User: An exposed loop phenylalanine marks this site on a SpoU-type tRNA/rRNA methyltransferase domain-containing protein from Candidatus Roizmanbacteria.

The target is: MSFARTLRKGAVEKGTITQQNKFVLILDNVYDTFNVGGMYRVADAAGIQKIYHCGDTPLPIEKNVVNNKIARASVGLYQYISWEHQNDTEQLIRMLKQQGFTIIALEQDARSIPFDQYTPTNSPIALIAGNETFGIDKQVVNKADVVVELPMFGINKSVNVVVATGIVAYYIRRSLNHGM

The starting minibinder is: SLPTSPSAMTPEQRRIVVAFHQKYLAGKGWSLEQTEAFLEEAVRELEGEERTAARIALSLVRERMK

Predicted starting complex, target first:
Amino acid sequence: MSFARTLRKGAVEKGTITQQNKFVLILDNVYDTFNVGGMYRVADAAGIQKIYHCGDTPLPIEKNVVNNKIARASVGLYQYISWEHQNDTEQLIRMLKQQGFTIIALEQDARSIPFDQYTPTNSPIALIAGNETFGIDKQVVNKADVVVELPMFGINKSVNVVVATGIVAYYIRRSLNHGM
Amino acid sequence: SLPTSPSAMTPEQRRIVVAFHQKYLAGKGWSLEQTEAFLEEAVRELEGEERTAARIALSLVRERMK
């Protein structure tokens, strides 16, 4: 049986995968290539239109060389979902706010609320995910409009950042579709 | 003194911390407390740039634990 990619019914060519509001993902110094690649699977599922690789987040392609670990972990989705590098996450946030984006940081913080207690409106959304070990830079968290967390009900205080991002991103997507 | 946030690192510090993270921390699934314990041991046992990176990573982890 072929492993060739079969597009979802209603999908369009590279560049436009979502059908509604702008929804972007910001990776703030995510160093693990497995997690970076996994974020592309999250983005495809949630209809995220673009991924910003901020700071030292590894790129899918650098100097015309494909990062094979990211390519494999993304199941090739880096070729379908727009991405770009941004050196300074705070500057990116300022730019996106000027364009009307609501900035949501996914982090356990004094300001955080459970993700499902925040209902996104019909504005463009930027979701920030941070480093697997160090989290999101405090200065970046402080500039977010909303800080949300994934409540943990078991023994562990947290879950893998791709898993957490996937849960929250899908919630945001569903909320945006219902807010029409 | 040692940086307490990723944005406080110099380019040289970022380079060695990124490499260290990818080599020793990526994929481990450790809690902050387990990561701290590993980093304390790494500071004692590693040398050169790896020790320096471990010291920086430890500073970042401890700040997050506050």
């Amino acid at each position: 049986m072929s492993f060739a990619r079969t597009l979802r019914k209603g999908a369009v060519e590279k560049g436009t995968i979502t059908q509604q509001n702008k929804f972007v993902l910001i990776l703030d110094n995510v160093y693990d290539t497995f997690n970076v690649g996994g974020m592309y699977r999250v983005a495809d599922a949630a209809g995220i239109q673009k991924i910003y690789h901020c700071g030292d987040t590894p790129l899918p392609i650098e100097k015309n060389v494909v990062n094979n670990k990211i390519a494999r972990a993304s199941v090739g989705l880096y070729q379908y979902i727009s991405w770009e590098h941004q050196n300074d996450t705070e500057q990116l946030i300022r730019m996106l706010k000027q364009q009307g984006f609501t900035i949501i940081a996914l982090e356990q913080d004094a300001r955080s609320i459970p993700f499902d207690q925040y209902t996104p409106t019909n504005s463009p959304i930027a979701l920030i995910a941070g480093n697997e070990t160090f989290g999101i830079d405090k200065q970046v968290v402080n500039k977010a409009d909303v800080v949300v967390e994934l409540p943990m009900f078991g023994i562990n205080k947290s879950v893998n950042v791709v898993v957490a991002t996937g849960i929250v991103a899908y919630y945001i997507r569903r909320s945006l579709n219902h807010g029409m | 003194s040692l940086p307490t946030s990723p944005s406080a690192m110099t380019p040289e510090q970022r380079r060695i911390v990124v490499a260290f993270h990818q080599k020793y921390l990526a994929g481990k699934g450790w809690s902050l407390e387990q990561t701290e314990a590993f980093l304390e041991e790494a500071v004692r046992e590693l040398e050169g740039e790896e020790r320096t990176a471990a010291r920086i990573a430890l500073s970042l982890v401890r700040e997050r634990m506050k």

How do they meet?

Model: All structures and outcomes here are computed predictions, not measurements. The binder's V17, H21, A57, L60, V61 and R64 surround that phenylalanine, F134. Binder V18 and Q22 meet target Y31, while binder R14 and S7 reach the target's acidic D56 and D137, respectively.

User: What does the binder replacement A57I do?

Model: It is predicted to be harmless, leaving the start as the incumbent, the best design so far. Isoleucine gives up alanine's contact with target F134 and only grazes T133. Binder V17, H21 and V61 also leave F134, while P6 reaches it.

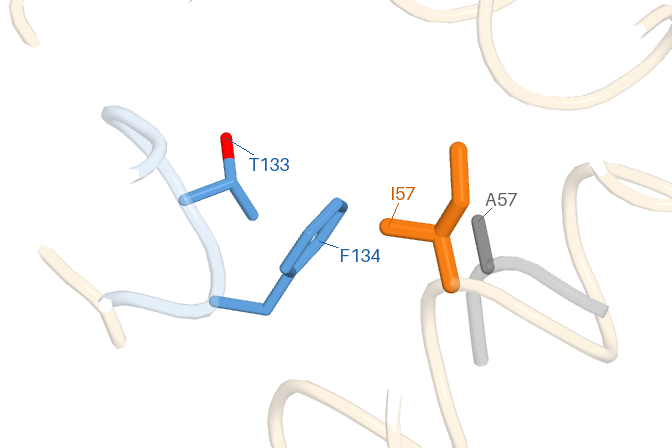
A57I beside target T133 and F134, with the old side chain gray, the new orange and the target's residues blue. Throughout, dashed lines are the polar contacts of just the one model drawn; the text counts only contacts that most of the models share.

User: And Q22L?

Model: A large predicted loss. The mutant cannot be placed reliably, perhaps because leucine's side chain cannot make glutamine's hydrogen bond to the backbone of target Y31.

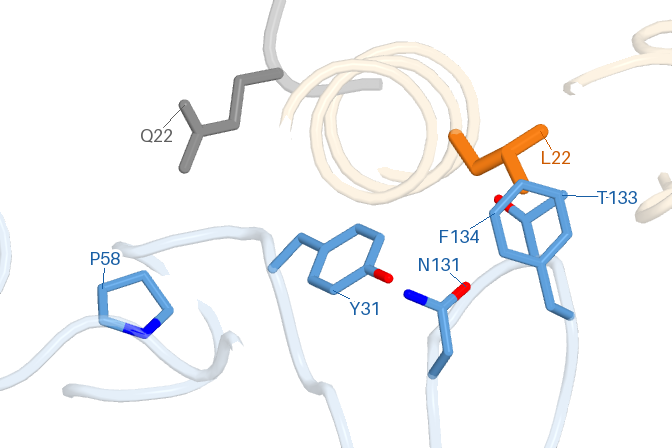
Q22L, overlaid on the incumbent's pose, near target Y31.

User: What about H21R with E33D?

Model: The pair is computed to be strongly unfavorable. Histidine lies against target Y31 and F134 and hydrogen-bonds to T133, while glutamate pairs with target K157. The mutant has no dependable pose, and neither replacement can be blamed alone.

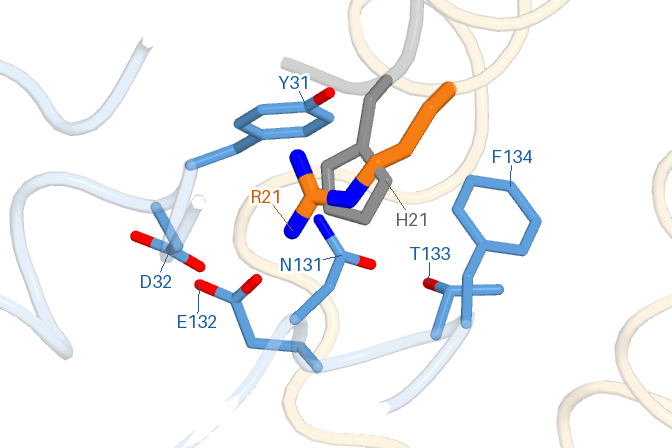
H21R near target Y31, T133 and F134.

User: How does R64L fare?

Model: It is predicted to be neutral. Leucine still touches target F134 but loses arginine's salt bridge to E107 and hydrogen bond to the T133 backbone, suggesting those polar links are dispensable here.

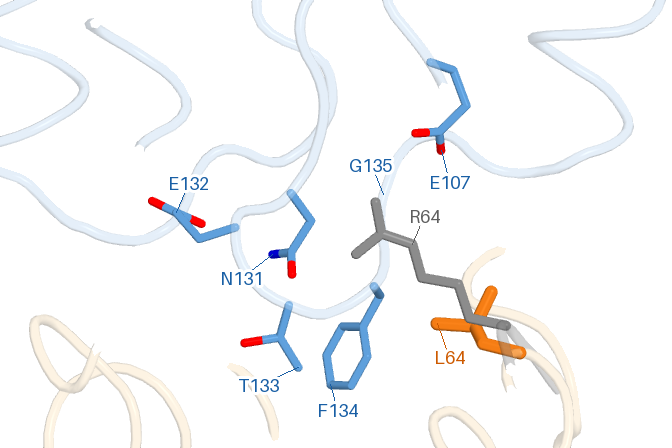
R64L near target E107, T133 and F134.

User: And P6Y?

Model: A predicted gain, making this mutant the incumbent. Proline only skims the target, whereas tyrosine rests on its N29, G55 and D56, hydrogen-bonding to D56 and, through its backbone, to D137. That appears to outweigh binder R14's lost salt bridge to D56.

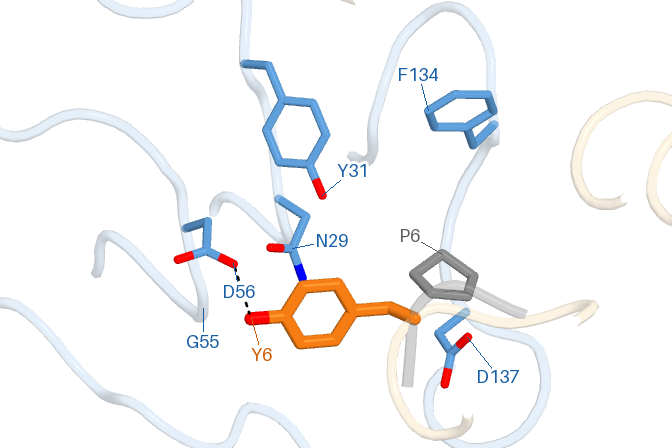
P6Y near target N29, D56 and D137.

User: What of V61F with R64V?

Model: Together they are predicted to be harmful. Both positions still touch target F134, and phenylalanine adds T133, but arginine's links to target E107, T133 and G135 disappear. Since leucine is tolerated at 64, lost polar bonds may not explain this.

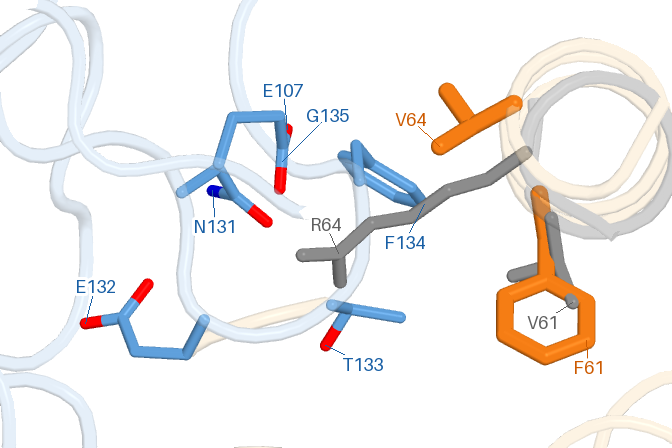
V61F and R64V near target E107, T133 and F134.

User: And V18A with L60D?

Model: A heavy predicted loss, with no trustworthy pose. Alanine offers less surface than valine to target Y31 and D56, and aspartate puts a charge where leucine covers target F134. Either could be responsible.

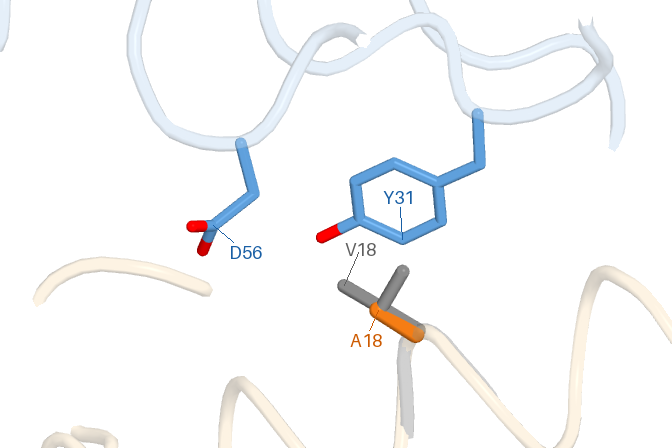
V18A, overlaid on the incumbent's pose, near target Y31 and D56.

User: How about H21F with E33D?

Model: This is computed to be favorable, and both replacements join the incumbent. Phenylalanine keeps target Y31 and trades histidine's F134 contact and T133 hydrogen bond for packing against E132 and T133. The shorter aspartate loses the salt bridge to target K157. Neither earns the credit alone.

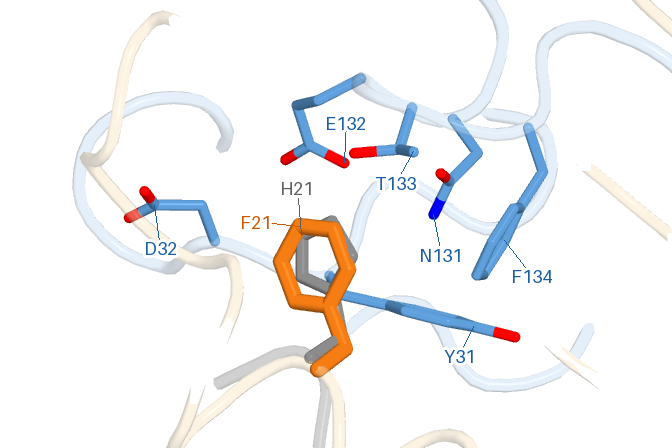
H21F near target Y31, E132 and T133.

User: What does Y6R do?

Model: It is predicted to make little difference, so tyrosine stays. Arginine forms a salt bridge with target D56 and keeps N29 and the backbone bond to D137, apparently an even exchange.

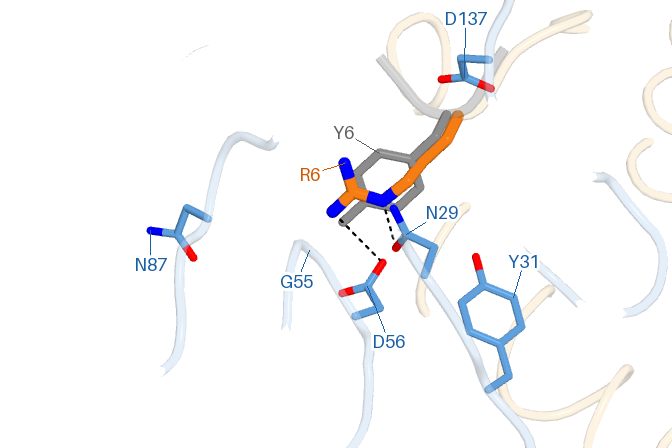
Y6R near target N29, D56 and D137.

User: And S7D with L32I?

Model: The pair is computed to be neutral and is not kept. Aspartate retains serine's hydrogen bond to target Q139 but loses the backbone bond to D137 and sits near the like charges of target E90 and D137. Binder position 32 scarcely reaches the target either way.

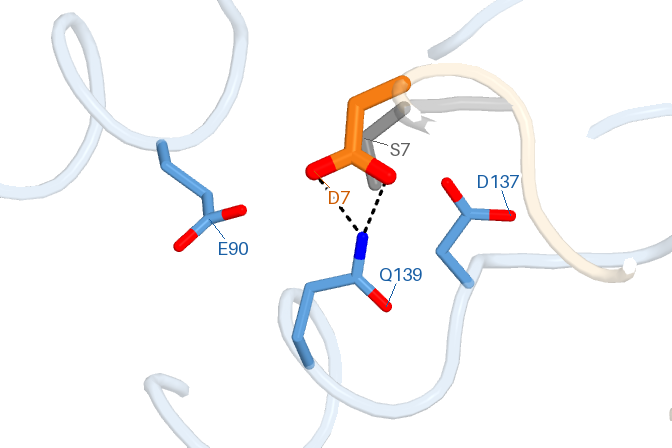
S7D near target E90, D137 and Q139.

User: What about R14K with F21N?

Model: They are predicted to be very harmful. Lysine forms a salt bridge with target D56, which arginine only brushes. Asparagine keeps target Y31, swaps E132 for F134 and hydrogen-bonds to T133. Binder S5 and S7 lose their bonds to target Q139, but the contacts hardly explain so large a drop.

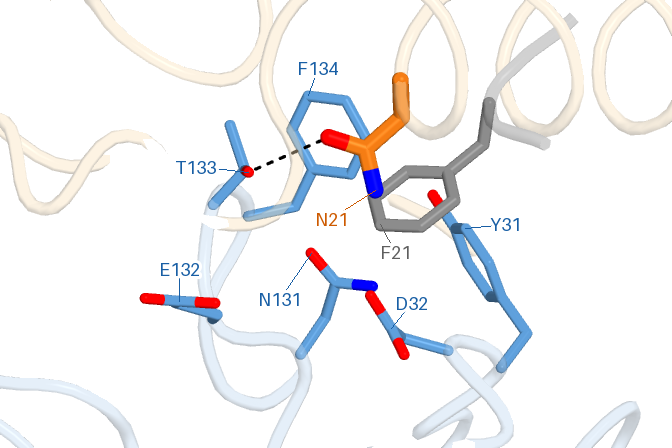
F21N near target Y31, E132, T133 and F134.

User: And V18R?

Model: No appreciable change is predicted, so valine remains. Arginine preserves the packing against target Y31 and D56, and its added salt bridge to D56 brings no evident benefit.

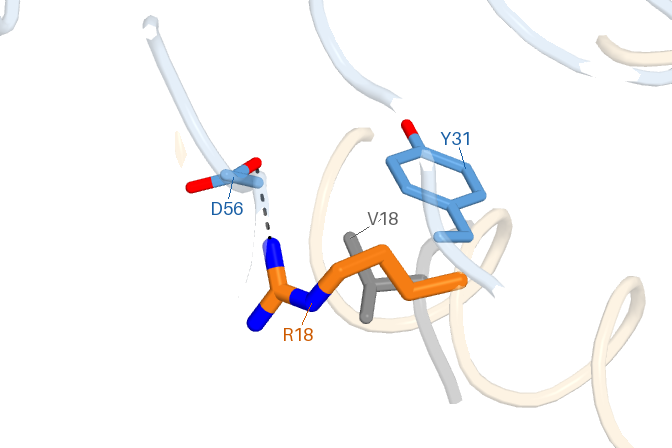
V18R beside target Y31 and D56.

User: How does S5Q fare?

Model: It is predicted to be harmless, and the incumbent stands. Glutamine stays against target D137, exchanging serine's hydrogen bond to Q139 for one to the backbone of target K138.

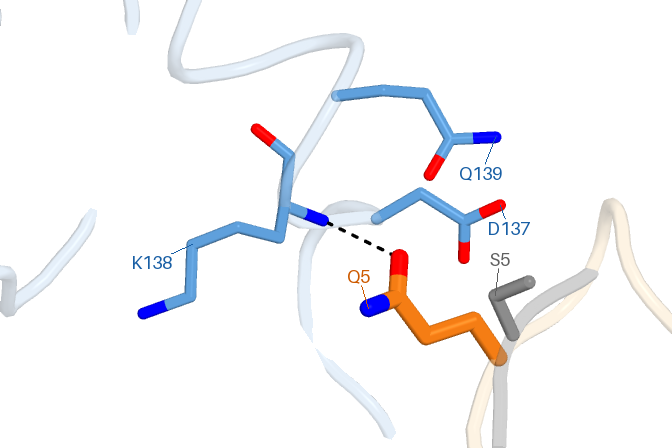
S5Q near target D137, K138 and Q139.

User: And A26Y?

Model: It is computed to be highly unfavorable. Alanine only grazes target D32, while tyrosine leans on it and hydrogen-bonds to target T33. Binder F21 loses target E132 and binder Y6 loses G55, so the bulk may shift the interface, though that is uncertain.

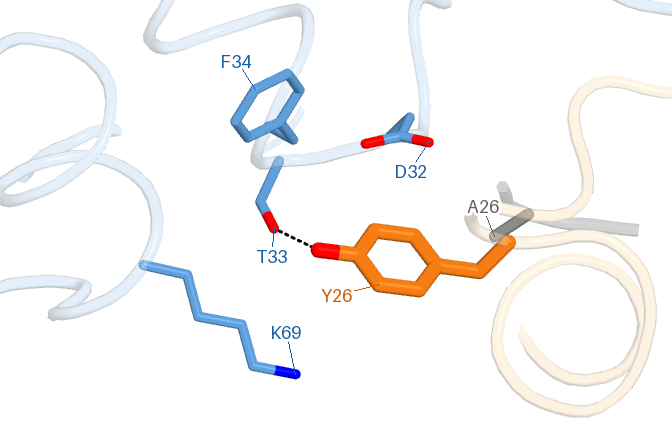
A26Y near target D32 and T33.

User: What of S7R with R64M?

Model: A predicted loss. Arginine at 7 gains a salt bridge to target E90 but drops serine's hydrogen bond to Q139. Methionine keeps target F134 while giving up E107, T133 and G135. Their effects cannot be separated.

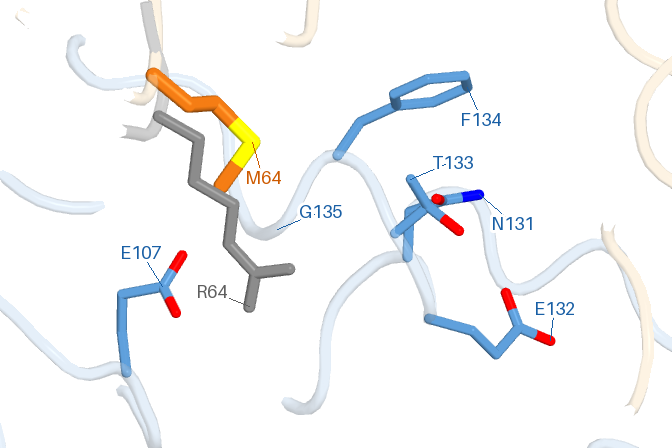
R64M near target E107, T133, F134 and G135.

User: And Y6M?

Model: It is predicted to be helpful and enters the incumbent. Methionine leaves target G55 and D56, keeps N29 and the backbone bond to D137, and reaches N131 and F134. Binder R14 regains its salt bridge to D56. The flexible, nonpolar chain plausibly suits F134 while leaving D56 free.

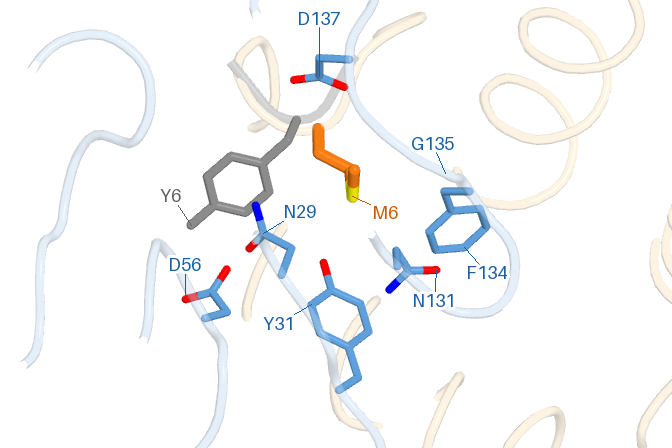
Y6M near target N29, D56, N131 and F134.

User: What does F21H do?

Model: The reversion is computed to be neutral, so phenylalanine stays. Both rings touch target Y31 and E132; histidine trades D32 for F134 and a hydrogen bond to T133. Phenylalanine thus shows no clear advantage in this background.

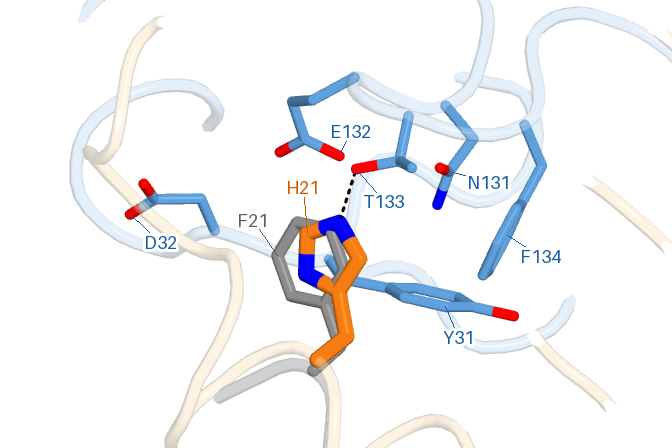
F21H near target Y31, E132, T133 and F134.

User: And Q22R?

Model: It is predicted to be harmless, and glutamine remains. Arginine makes the same hydrogen bond to the backbone of target Y31, which, given leucine's result, suggests that this bond matters.

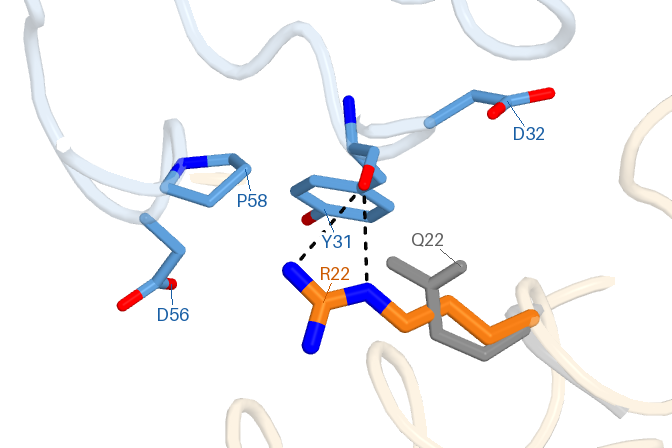
Q22R near target Y31 and D32.

User: Which design comes out best?

Model: The incumbent carrying P6M, H21F and E33D, a large predicted gain over the start, with a confidently modelled interface.

Its sequence is: SLPTSMSAMTPEQRRIVVAFFQKYLAGKGWSLDQTEAFLEEAVRELEGEERTAARIALSLVRERMK

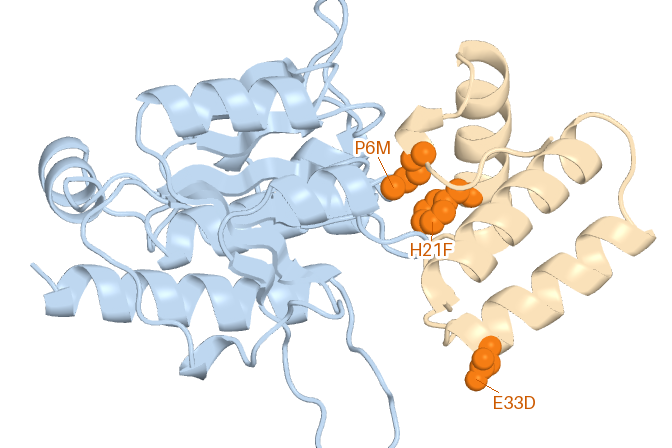
The final complex, with the target pale blue, the binder pale orange and side chains that differ from the start as orange spheres.

User: What does this target want from a binder?

Model: The predictions favor a largely nonpolar cradle for target F134, built from binder M6, V17, A57, L60, V61 and R64. Position 6 gives the clearest gains: tyrosine beats proline, and methionine beats tyrosine. Against target Y31, they favor a ring at binder 21, phenylalanine or histidine, a hydrogen-bond donor at 22, glutamine or arginine, and valine or arginine at 18. Binder R14 and S7 supply polar partners for target D56, D137 and Q139, though extra salt bridges bring no evident gain.

The predictions disfavor leucine at 22 and tyrosine at 26. On the weaker evidence of paired replacements, they also discourage losing the ring at 21, shrinking 18 while charging 60, and combining V61F with R64V or S7R with R64M.